The target is a bacterial zinc finger CHC2-type domain-containing protein.

Target sequence: MARIPEQEIERLKAEVSLQRLVEAKGVTLARQGKDWLGCCPFHADRTPSLVVSPGKNLWYCLGACATGGTVIDWVMKAERVSFRHAVELLRNDAPLTGPVVRQATVPKLAAPVGAGQSDHRRRGRR

Starting minibinder: MSRVDRRLHRLLRRQVRLVLAGAISRREFARQNREAARLLPRVRDRRVKDAFKKVGVAIFRYGQTGTREDRRELKREFRNLEREL

Folding the sequences together gives this model.
């Protein structure tokens, strides 16, 4: 059983469009400044609580979920799978909520710093 | 300023200070995020609510990236929030 290379994790975070994954889940996004807002698909919400930051390729739910992250975190929550399984799904172009991972349509992001909701990215930011 | 606004302001002020100092655990950060999420729908003034949302996003973004740019944006959004209150 091989560990996933850190470079592969950083590649997925940079190259897979979060906005496309969110839209493939059926979320209608409306622009607000640098960010996009929509109704979170993970809890019942009549007001926009999901924020997508395409420039950082990050999402956050301001509502009941009170969590967010990268494309990997999105897949973990959307497909209810482990971190390893989410990486495998993104890497293998497996059907998630649509055929999004076959072709990234947003610009690559600088390697995002993992912090906030994740244990393995603690560097004194929490 | 409503009672809810005061409570959420105090919560976010504490959270911002701890995050900027690098003095908050992931567990405590998650707890504060859940509390903020419970209070946010009760904010009635749209401009104030939008300011609270912007601070929440900026806190999370800085927590994820740790960059100087995102640190500056967090400080800016928090000052903007205080001007709306």
């Amino acid at each position: 059983m091989a560990r996933i290379p850190e470079q592969e994790i950083e590649r997925l975070k940079a190259e897979v469009s979060l906005q496309r994954l969110v839209e493939a889940k059926g979320v209608t996004l409306a622009r607000q400044g640098k960010d996009w807002l929509g109704c979170c698909p993970f809890h019942a919400d009549r007001t926009p609580s999901l924020v997508v930051s395409p420039g950082k390729n990050l999402w956050y739910c301001l509502g009941a979920c009170a969590t967010g992250g990268t494309v990997i975190d999105w897949v973990m929550k959307a497909e209810r799978v482990s971190f390893r399984h989410a990486v495998e799904l993104l890497r293998n172009d497996a059907p998630l909520t649509g055929p999004v991972v076959r072709q990234a349509t947003v610009p690559k992001l600088a390697a995002p710093v993992g912090a906030g909701q994740s244990d393995h990215r603690r560097r004194g930011r929490r | 300023m409503s009672r809810v606004d005061r409570r959420l302001h105090r919560l976010l002020r504490r959270q911002v200070r701890l995050v900027l100092a690098g003095a908050i655990s992931r567990r405590e950060f998650a707890r504060q995020n859940r509390e903020a999420a419970r209070l946010l729908p009760r904010v009635r003034d749209r401009r104030v609510k939008d300011a609270f949302k912007k601070v929440g996003v900026a806190i999370f973004r800085y927590g994820q990236t740790g960059t100087r740019e995102d640190r500056r944006e967090l400080k800016r959004e928090f000052r903007n929030l205080e001007r709306e209150l």

Nothing here was tested at the bench: all structures and effects on binding are computed.

## Trial 1: N33S+F60Q

Is N33S+F60Q a predicted downgrade from the starting design? Yes, a large one. Binder N33, in helix 2, only grazes target Y60 and A66, while F60, in helix 3, packs against target Y60, G68 and G69. The variant cannot be placed reliably. Losing the aromatic ring is a plausible cause, but the two mutations are not separated here.

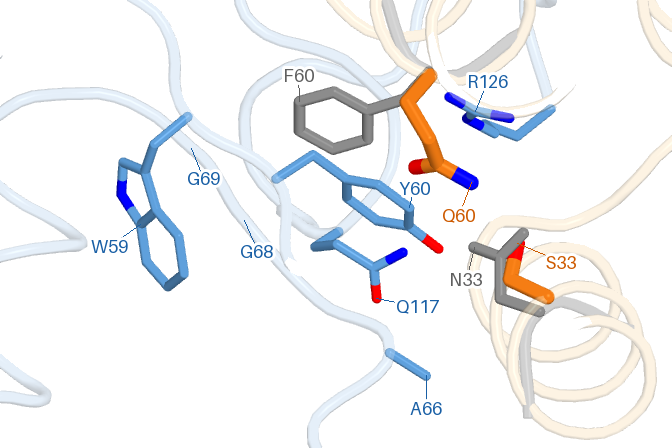
N33S+F60Q laid onto the earlier pose near target Y60, A66, G68 and G69, with old side chains gray, new ones orange and target residues blue. Dashes in these pictures mark polar contacts in a single prediction; a bond that most other predictions lack is treated as absent in the text.

## Trial 2: F29K+A30P

Is F29K+A30P predicted to bind more strongly or more weakly than the starting design? Much more strongly. Neither helix 2 position holds a steady target contact before or after, but the pose shifts and binder F60 gains contact with target L58. Proline restricts the backbone and lysine replaces a hydrophobic ring with a charge, so either might reposition the helix indirectly. Both mutations carry forward into the working design.

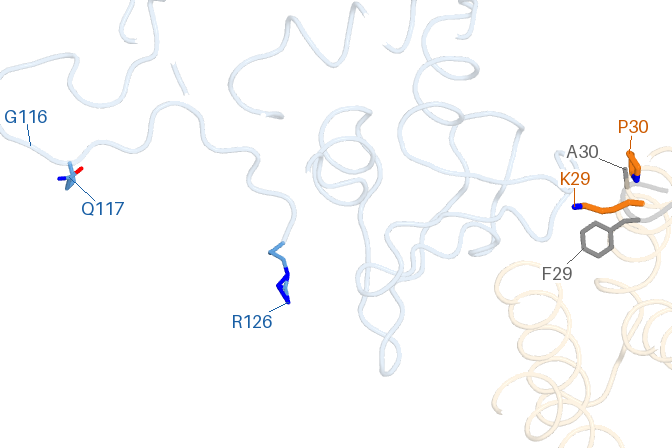
F29K+A30P, shown with target G116, Q117 and R126.

## Trial 3: V57I+F60L

Does V57I+F60L count as a gain, a loss or neutral for predicted binding? A large loss. In helix 3, binder V57 packs against target V51 and L62, and F60 lies across target L58, W59, Y60, G68 and G69. Both replacements are hydrophobic, yet no dependable pose emerges, suggesting that shape matters at one or both positions.

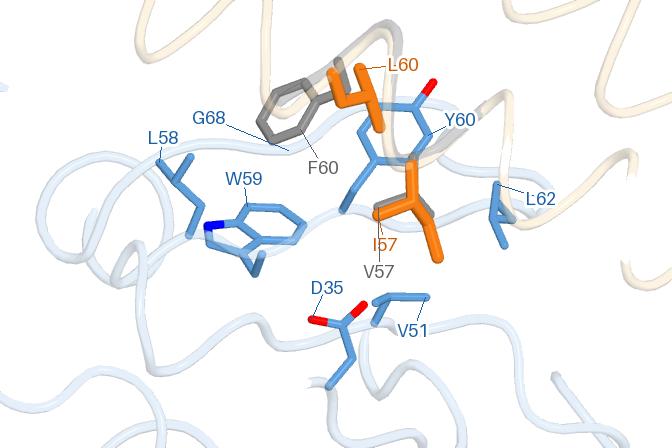
V57I+F60L laid onto the earlier pose near target V51, L58, Y60 and L62.

## Trial 4: N33S

Does N33S alone compromise predicted binding? Yes, severely. Binder N33 packs against target A66, and serine keeps that contact, so the contacts do not explain the drop. Asparagine's longer reach and amide group may offer something a short hydroxyl side chain cannot.

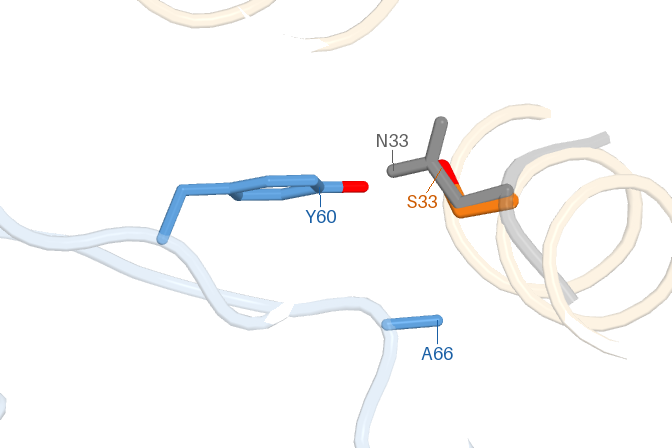
N33S beside target Y60 and A66.

## Trial 5: F60Q

Should F60Q alone be considered a downgrade from the working design? Yes, the predicted drop is large. Binder F60 covers the target patch formed by L58, W59, Y60, G68 and G69; with glutamine, the pose becomes uncertain. Glycines leave backbone exposed for a flat ring to rest on, and a flexible polar side chain is probably a poor substitute.

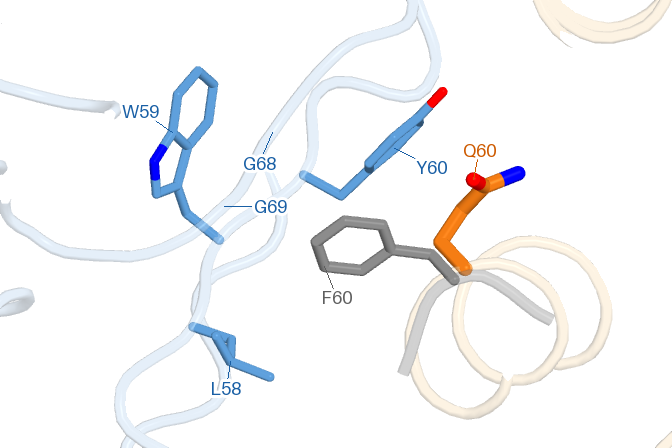
F60Q with target L58, W59, Y60, G68 and G69.

## Trial 6: K53Q

Which better describes K53Q in the predictions, a stronger binder or a weaker one? A far weaker one. Binder K53, in helix 3, packs against target L62. Glutamine does too, although the pose shifts. Lysine's long hydrocarbon stem or its charge may help seat the binder, but the contacts do not say which.

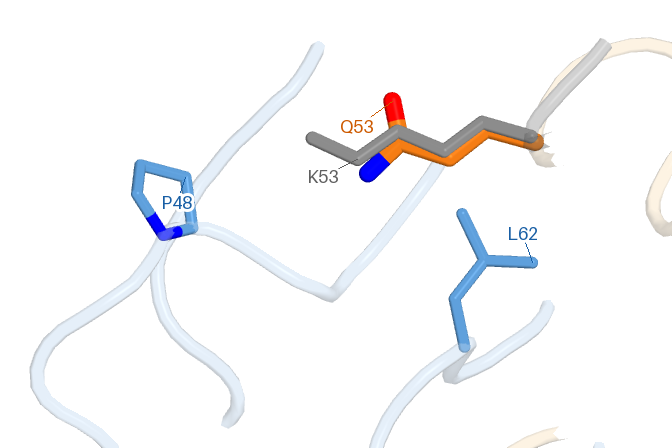
K53Q near target P48 and L62.

## Trial 7: K53I+E69D

Is K53I+E69D expected to be a gain, a loss or neutral? A heavy loss. The variant replaces binder K53, which rests on target L62, and shortens binder E69 in helix 4, which forms a salt bridge with target K56. Aspartate keeps the charge with less reach. With no reliable pose and two mutations, the cause remains open.

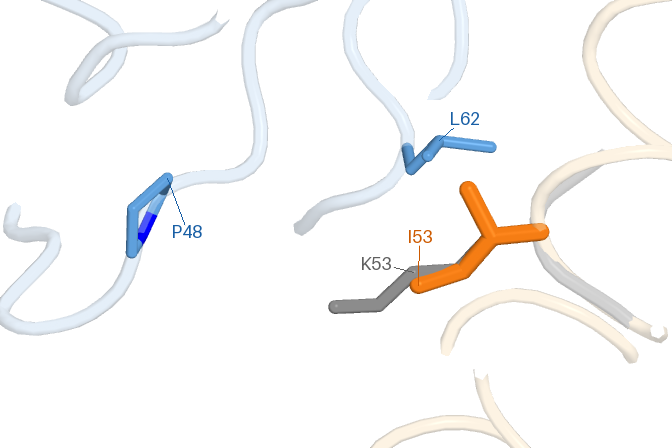
K53I laid onto the earlier pose near target P48 and L62.

## Trial 8: F60L

Is binding expected to suffer from F60L alone? Yes, greatly. The packing of binder F60 against the target's strand residues gives way to an uncertain pose. Leucine is hydrophobic but lacks a broad, flat face, which suggests that this patch needs more than a greasy side chain. It also shows that the failure in trial 3 need not involve V57I.

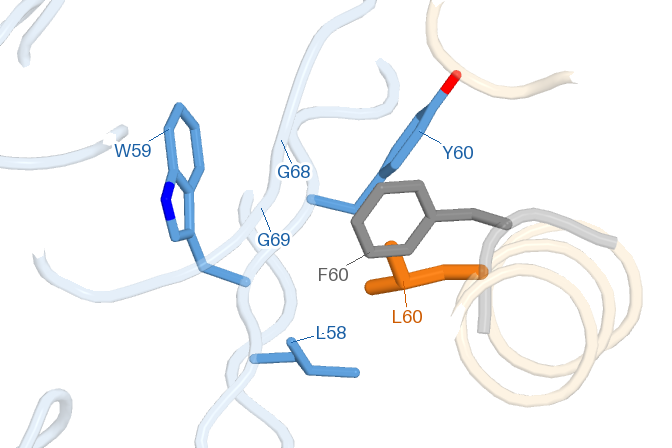
F60L with target L58, W59, Y60, G68 and G69.

## Trial 9: V57E+Q64L

Do the predictions make V57E+Q64L a downgrade? Yes, a steep one. Binder V57 sits against target V51 and L62, and Q64, farther along helix 3, against target L58. The variant has no trustworthy pose. Putting a carboxylate between hydrophobic side chains is likely to be costly, though Q64L could also contribute.

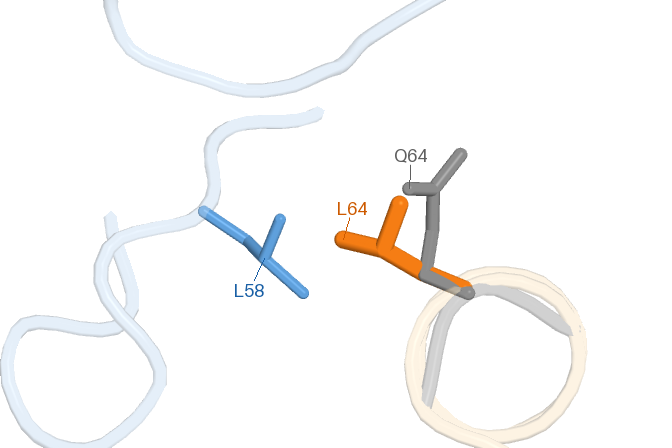
Q64L laid onto the earlier pose beside target L58.

## Trial 10: Q64L

Does Q64L alone give a stronger or a weaker predicted binder? A much weaker one. Leucine keeps the contact that binder Q64 makes with target L58 and adds target G69. Meanwhile, binder R61 gains contact with target L58 and binder F60 loses it. The branched side chain may disturb the local fit; an added hydrophobic contact does not guarantee an improvement.

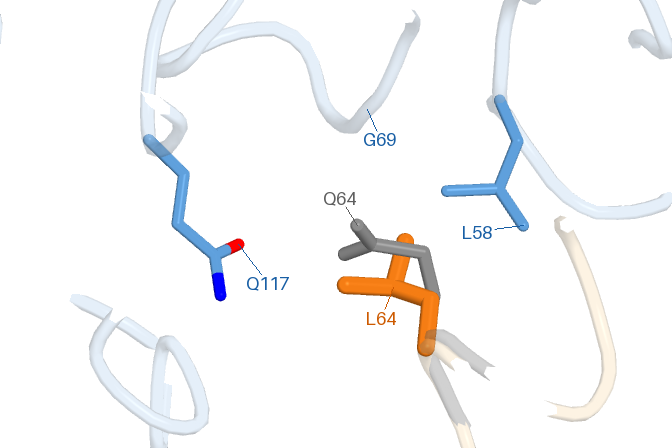
Q64L near target L58 and G69, with the old binder laid onto the new pose.

## Trial 11: K53Y+D70W

Gain, loss or neutral: what is predicted for K53Y+D70W? A large loss. Binder K53 packs against target L62, and binder D70, in helix 4, pairs with the positive charge of target K56. Tryptophan cannot form that salt bridge, and both new rings need room. Either change could explain why no convincing pose is found.

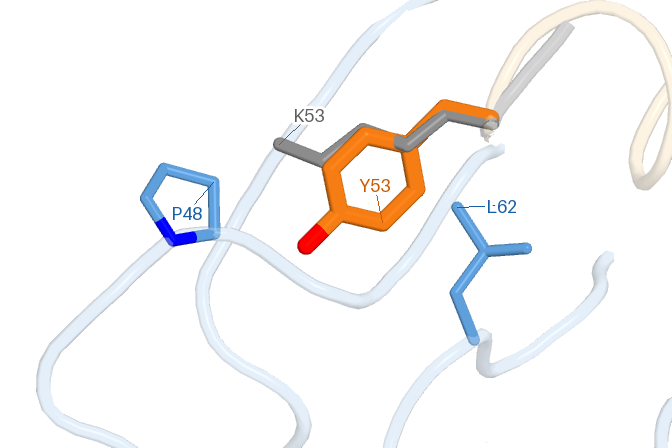
K53Y laid onto the earlier pose near target P48 and L62.

## Trial 12: R61W

Does R61W compromise binding in the model? No, it strengthens it. Binder R61, in helix 3, forms a salt bridge with target D35, donates a hydrogen bond to target S53 and touches target K56. Tryptophan gives up the polar bonds and packs across target S53, K56, L58, W59 and Y60.

The pose shifts, costing binder F60 its contact with target L58 and binder E69 its salt bridge with target K56. The broad indole ring apparently repays these losses by covering more of the strand surface. R61W joins the working design.

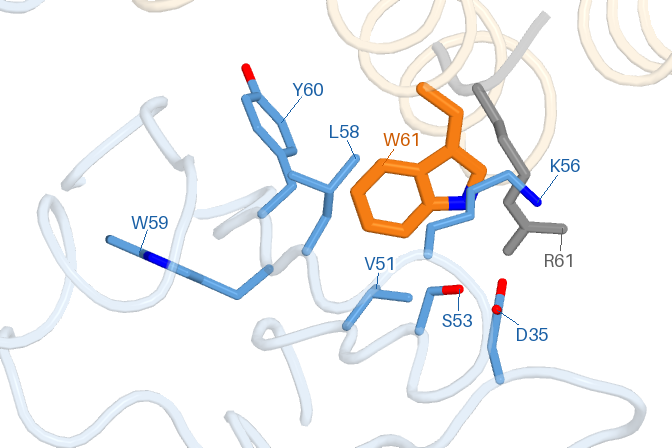
R61W among target D35, S53, K56, L58, W59 and Y60.

## Trial 13: F60L

With W61 in place, is F60L a predicted downgrade? Yes, again a large one. Binder F60 packs against target Y60, G68 and G69, whereas leucine reaches only the tyrosine. This supports the idea that the ring is needed to cover the glycines, even with a tryptophan next door.

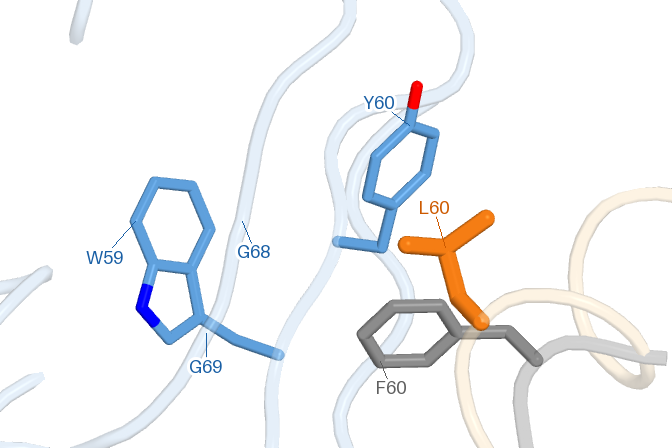
F60L with target W59, Y60, G68 and G69.

## Trial 14: V57F

Is V57F modelled as stronger or weaker than the working design? Far weaker. Phenylalanine keeps the contacts of binder V57 with target V51 and L62 and adds target Y60. As the pose shifts, binder F60 gains target L58 and binder T65 gains target K56.

Helix 2, however, loses contacts: binder N33 no longer hydrogen-bonds to target Y60 or packs against target A66, and binder A37 leaves target G63. The larger ring seems to act as a wedge.

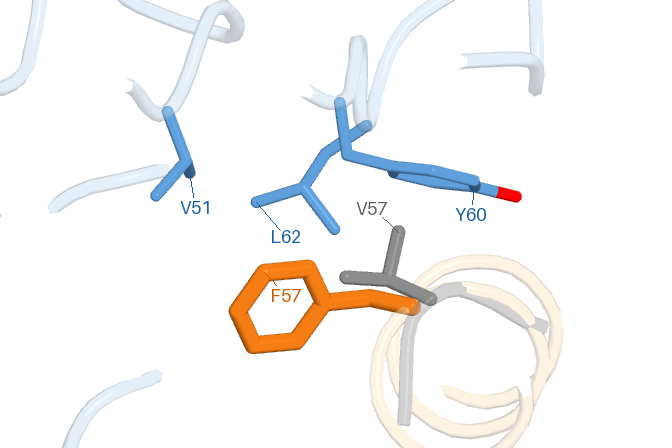
V57F near target V51, Y60 and L62, with the old binder laid onto the new pose.

## Trial 15: K53I+Q64R

Would K53I+Q64R be classed as a predicted gain, loss or neutral change? A large loss. Binder I53 keeps the contact with target L62, R64 keeps target L58 and adds a salt bridge to target D73, and W61 gains target V51. These contacts do not explain the result. Every variant lacking K53 has fared badly, but neither mutation is isolated here.

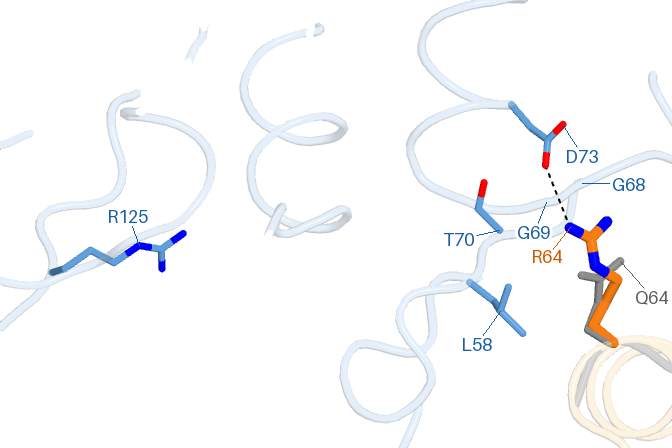
Q64R near target L58, G69 and D73.

## Trial 16: E69T

Does E69T harm predicted binding? No, it is essentially intact. Binder E69, having lost its salt bridge in trial 12, only brushes target K34. Threonine makes no steady contact, and the pose shifts. The charge appears dispensable in this setting, but without a gain the working design keeps E69.

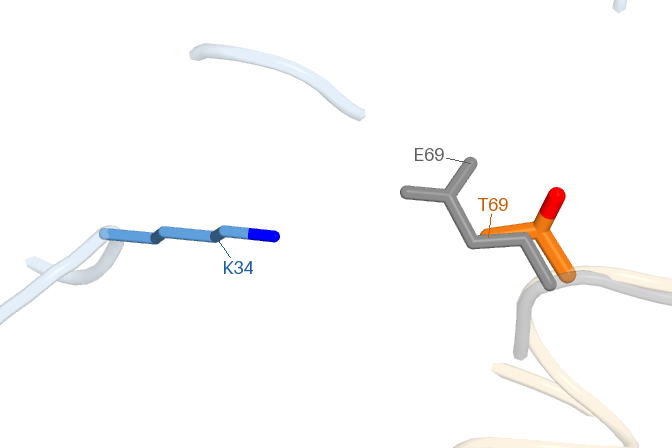
E69T near target K34.

## Trial 17: F60S+Q64M

Is F60S+Q64M expected to be a step down from the working design? Yes, though a smaller one than F60L. Binder S60 keeps target Y60 but loses both glycines. At position 64, where glutamine touches only target L58, methionine also reaches target Y60, G68 and G69, while binder W61 gains target V51. The flexible methionine may partly fill the space the ring leaves, but it is not tested alone.

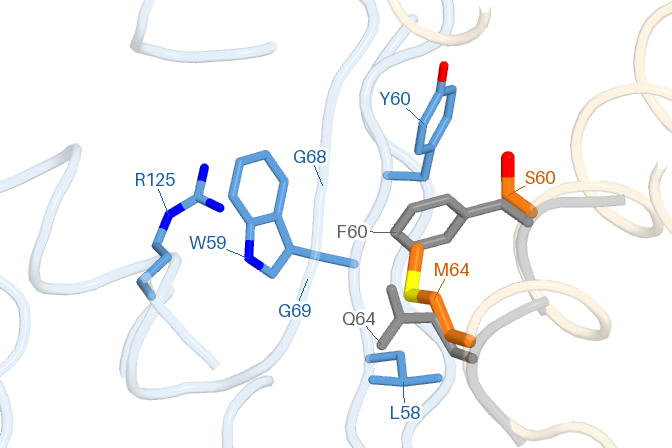
F60S+Q64M with target L58, Y60, G68 and G69.

## Trial 18: G66Q

Does G66Q make a stronger or a weaker binder? Neither; it is predicted to bind about equally well. Binder position 66 lies in the loop between helices 3 and 4 and has no steady target contact as glycine or glutamine. The loop seems to tolerate a polar side chain without benefiting from it, and G66 stays.

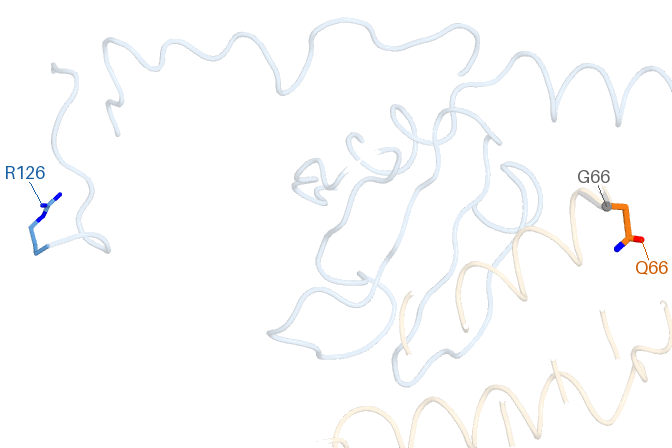
G66Q, shown with target R126.

## Trial 19: N33V+L40I

Is the computed effect of N33V+L40I a gain, a loss or neutral? A loss. Binder N33 hydrogen-bonds to target Y60 and packs against target A66; valine cannot form that bond and only grazes both. Binder L40 lightly touches target L62, isoleucine makes no steady contact, and binder A37 loses target G63. Helix 2 appears to loosen its hold, although the two mutations cannot be told apart.

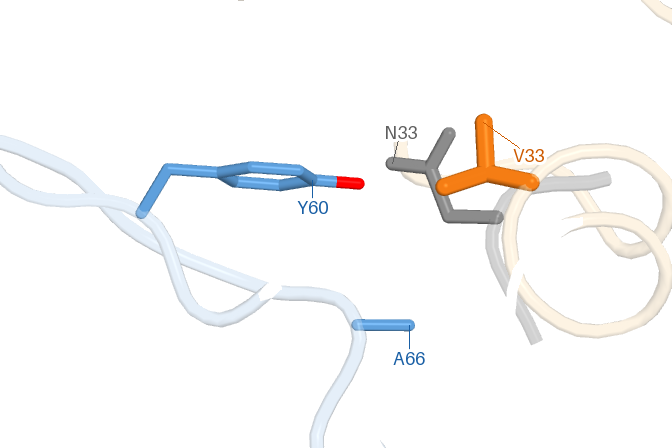
N33V beside target Y60 and A66.

## What this target wants

The best design overall is the start plus F29K+A30P+R61W. It has a confidently modelled interface and is predicted to bind far better than the start.

Final sequence: MSRVDRRLHRLLRRQVRLVLAGAISRREKPRQNREAARLLPRVRDRRVKDAFKKVGVAIFWYGQTGTREDRRELKREFRNLEREL

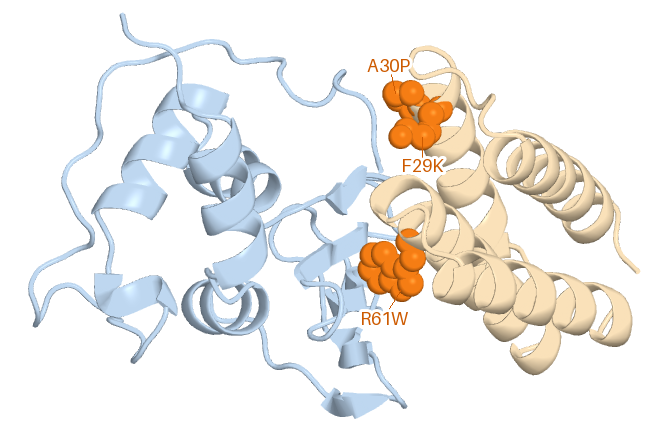
The final complex, with the target pale blue, the binder pale orange and the side chains that differ from the start as orange spheres.

The predictions favor an interface centered on binder helix 3, with two aromatic rings side by side: F60 over target Y60, G68 and G69, and W61 across target S53, K56, L58, W59 and Y60. Beside them, they favor compact, hydrophobic V57 against target V51 and L62, long-chained K53 against target L62, and polar Q64 against target L58.

Around this center, binder N33 supplies an amide that hydrogen-bonds to target Y60, small A37 fits against target G63, and acidic D70 pairs with target K56, though A37 and D70 are never varied alone. Binder K29 and P30 help as a pair without steady target contact, while positions 66 and 69 tolerate the polar replacements tried.

The predictions argue against removing the ring at binder position 60, adding a bulky ring at 57, shortening N33 to serine, replacing K53 or putting leucine at 64. They favor extra contacts when those fit alongside the existing packing of helices 2 and 3, and even then a new salt bridge or hydrophobic contact is no assurance of a gain.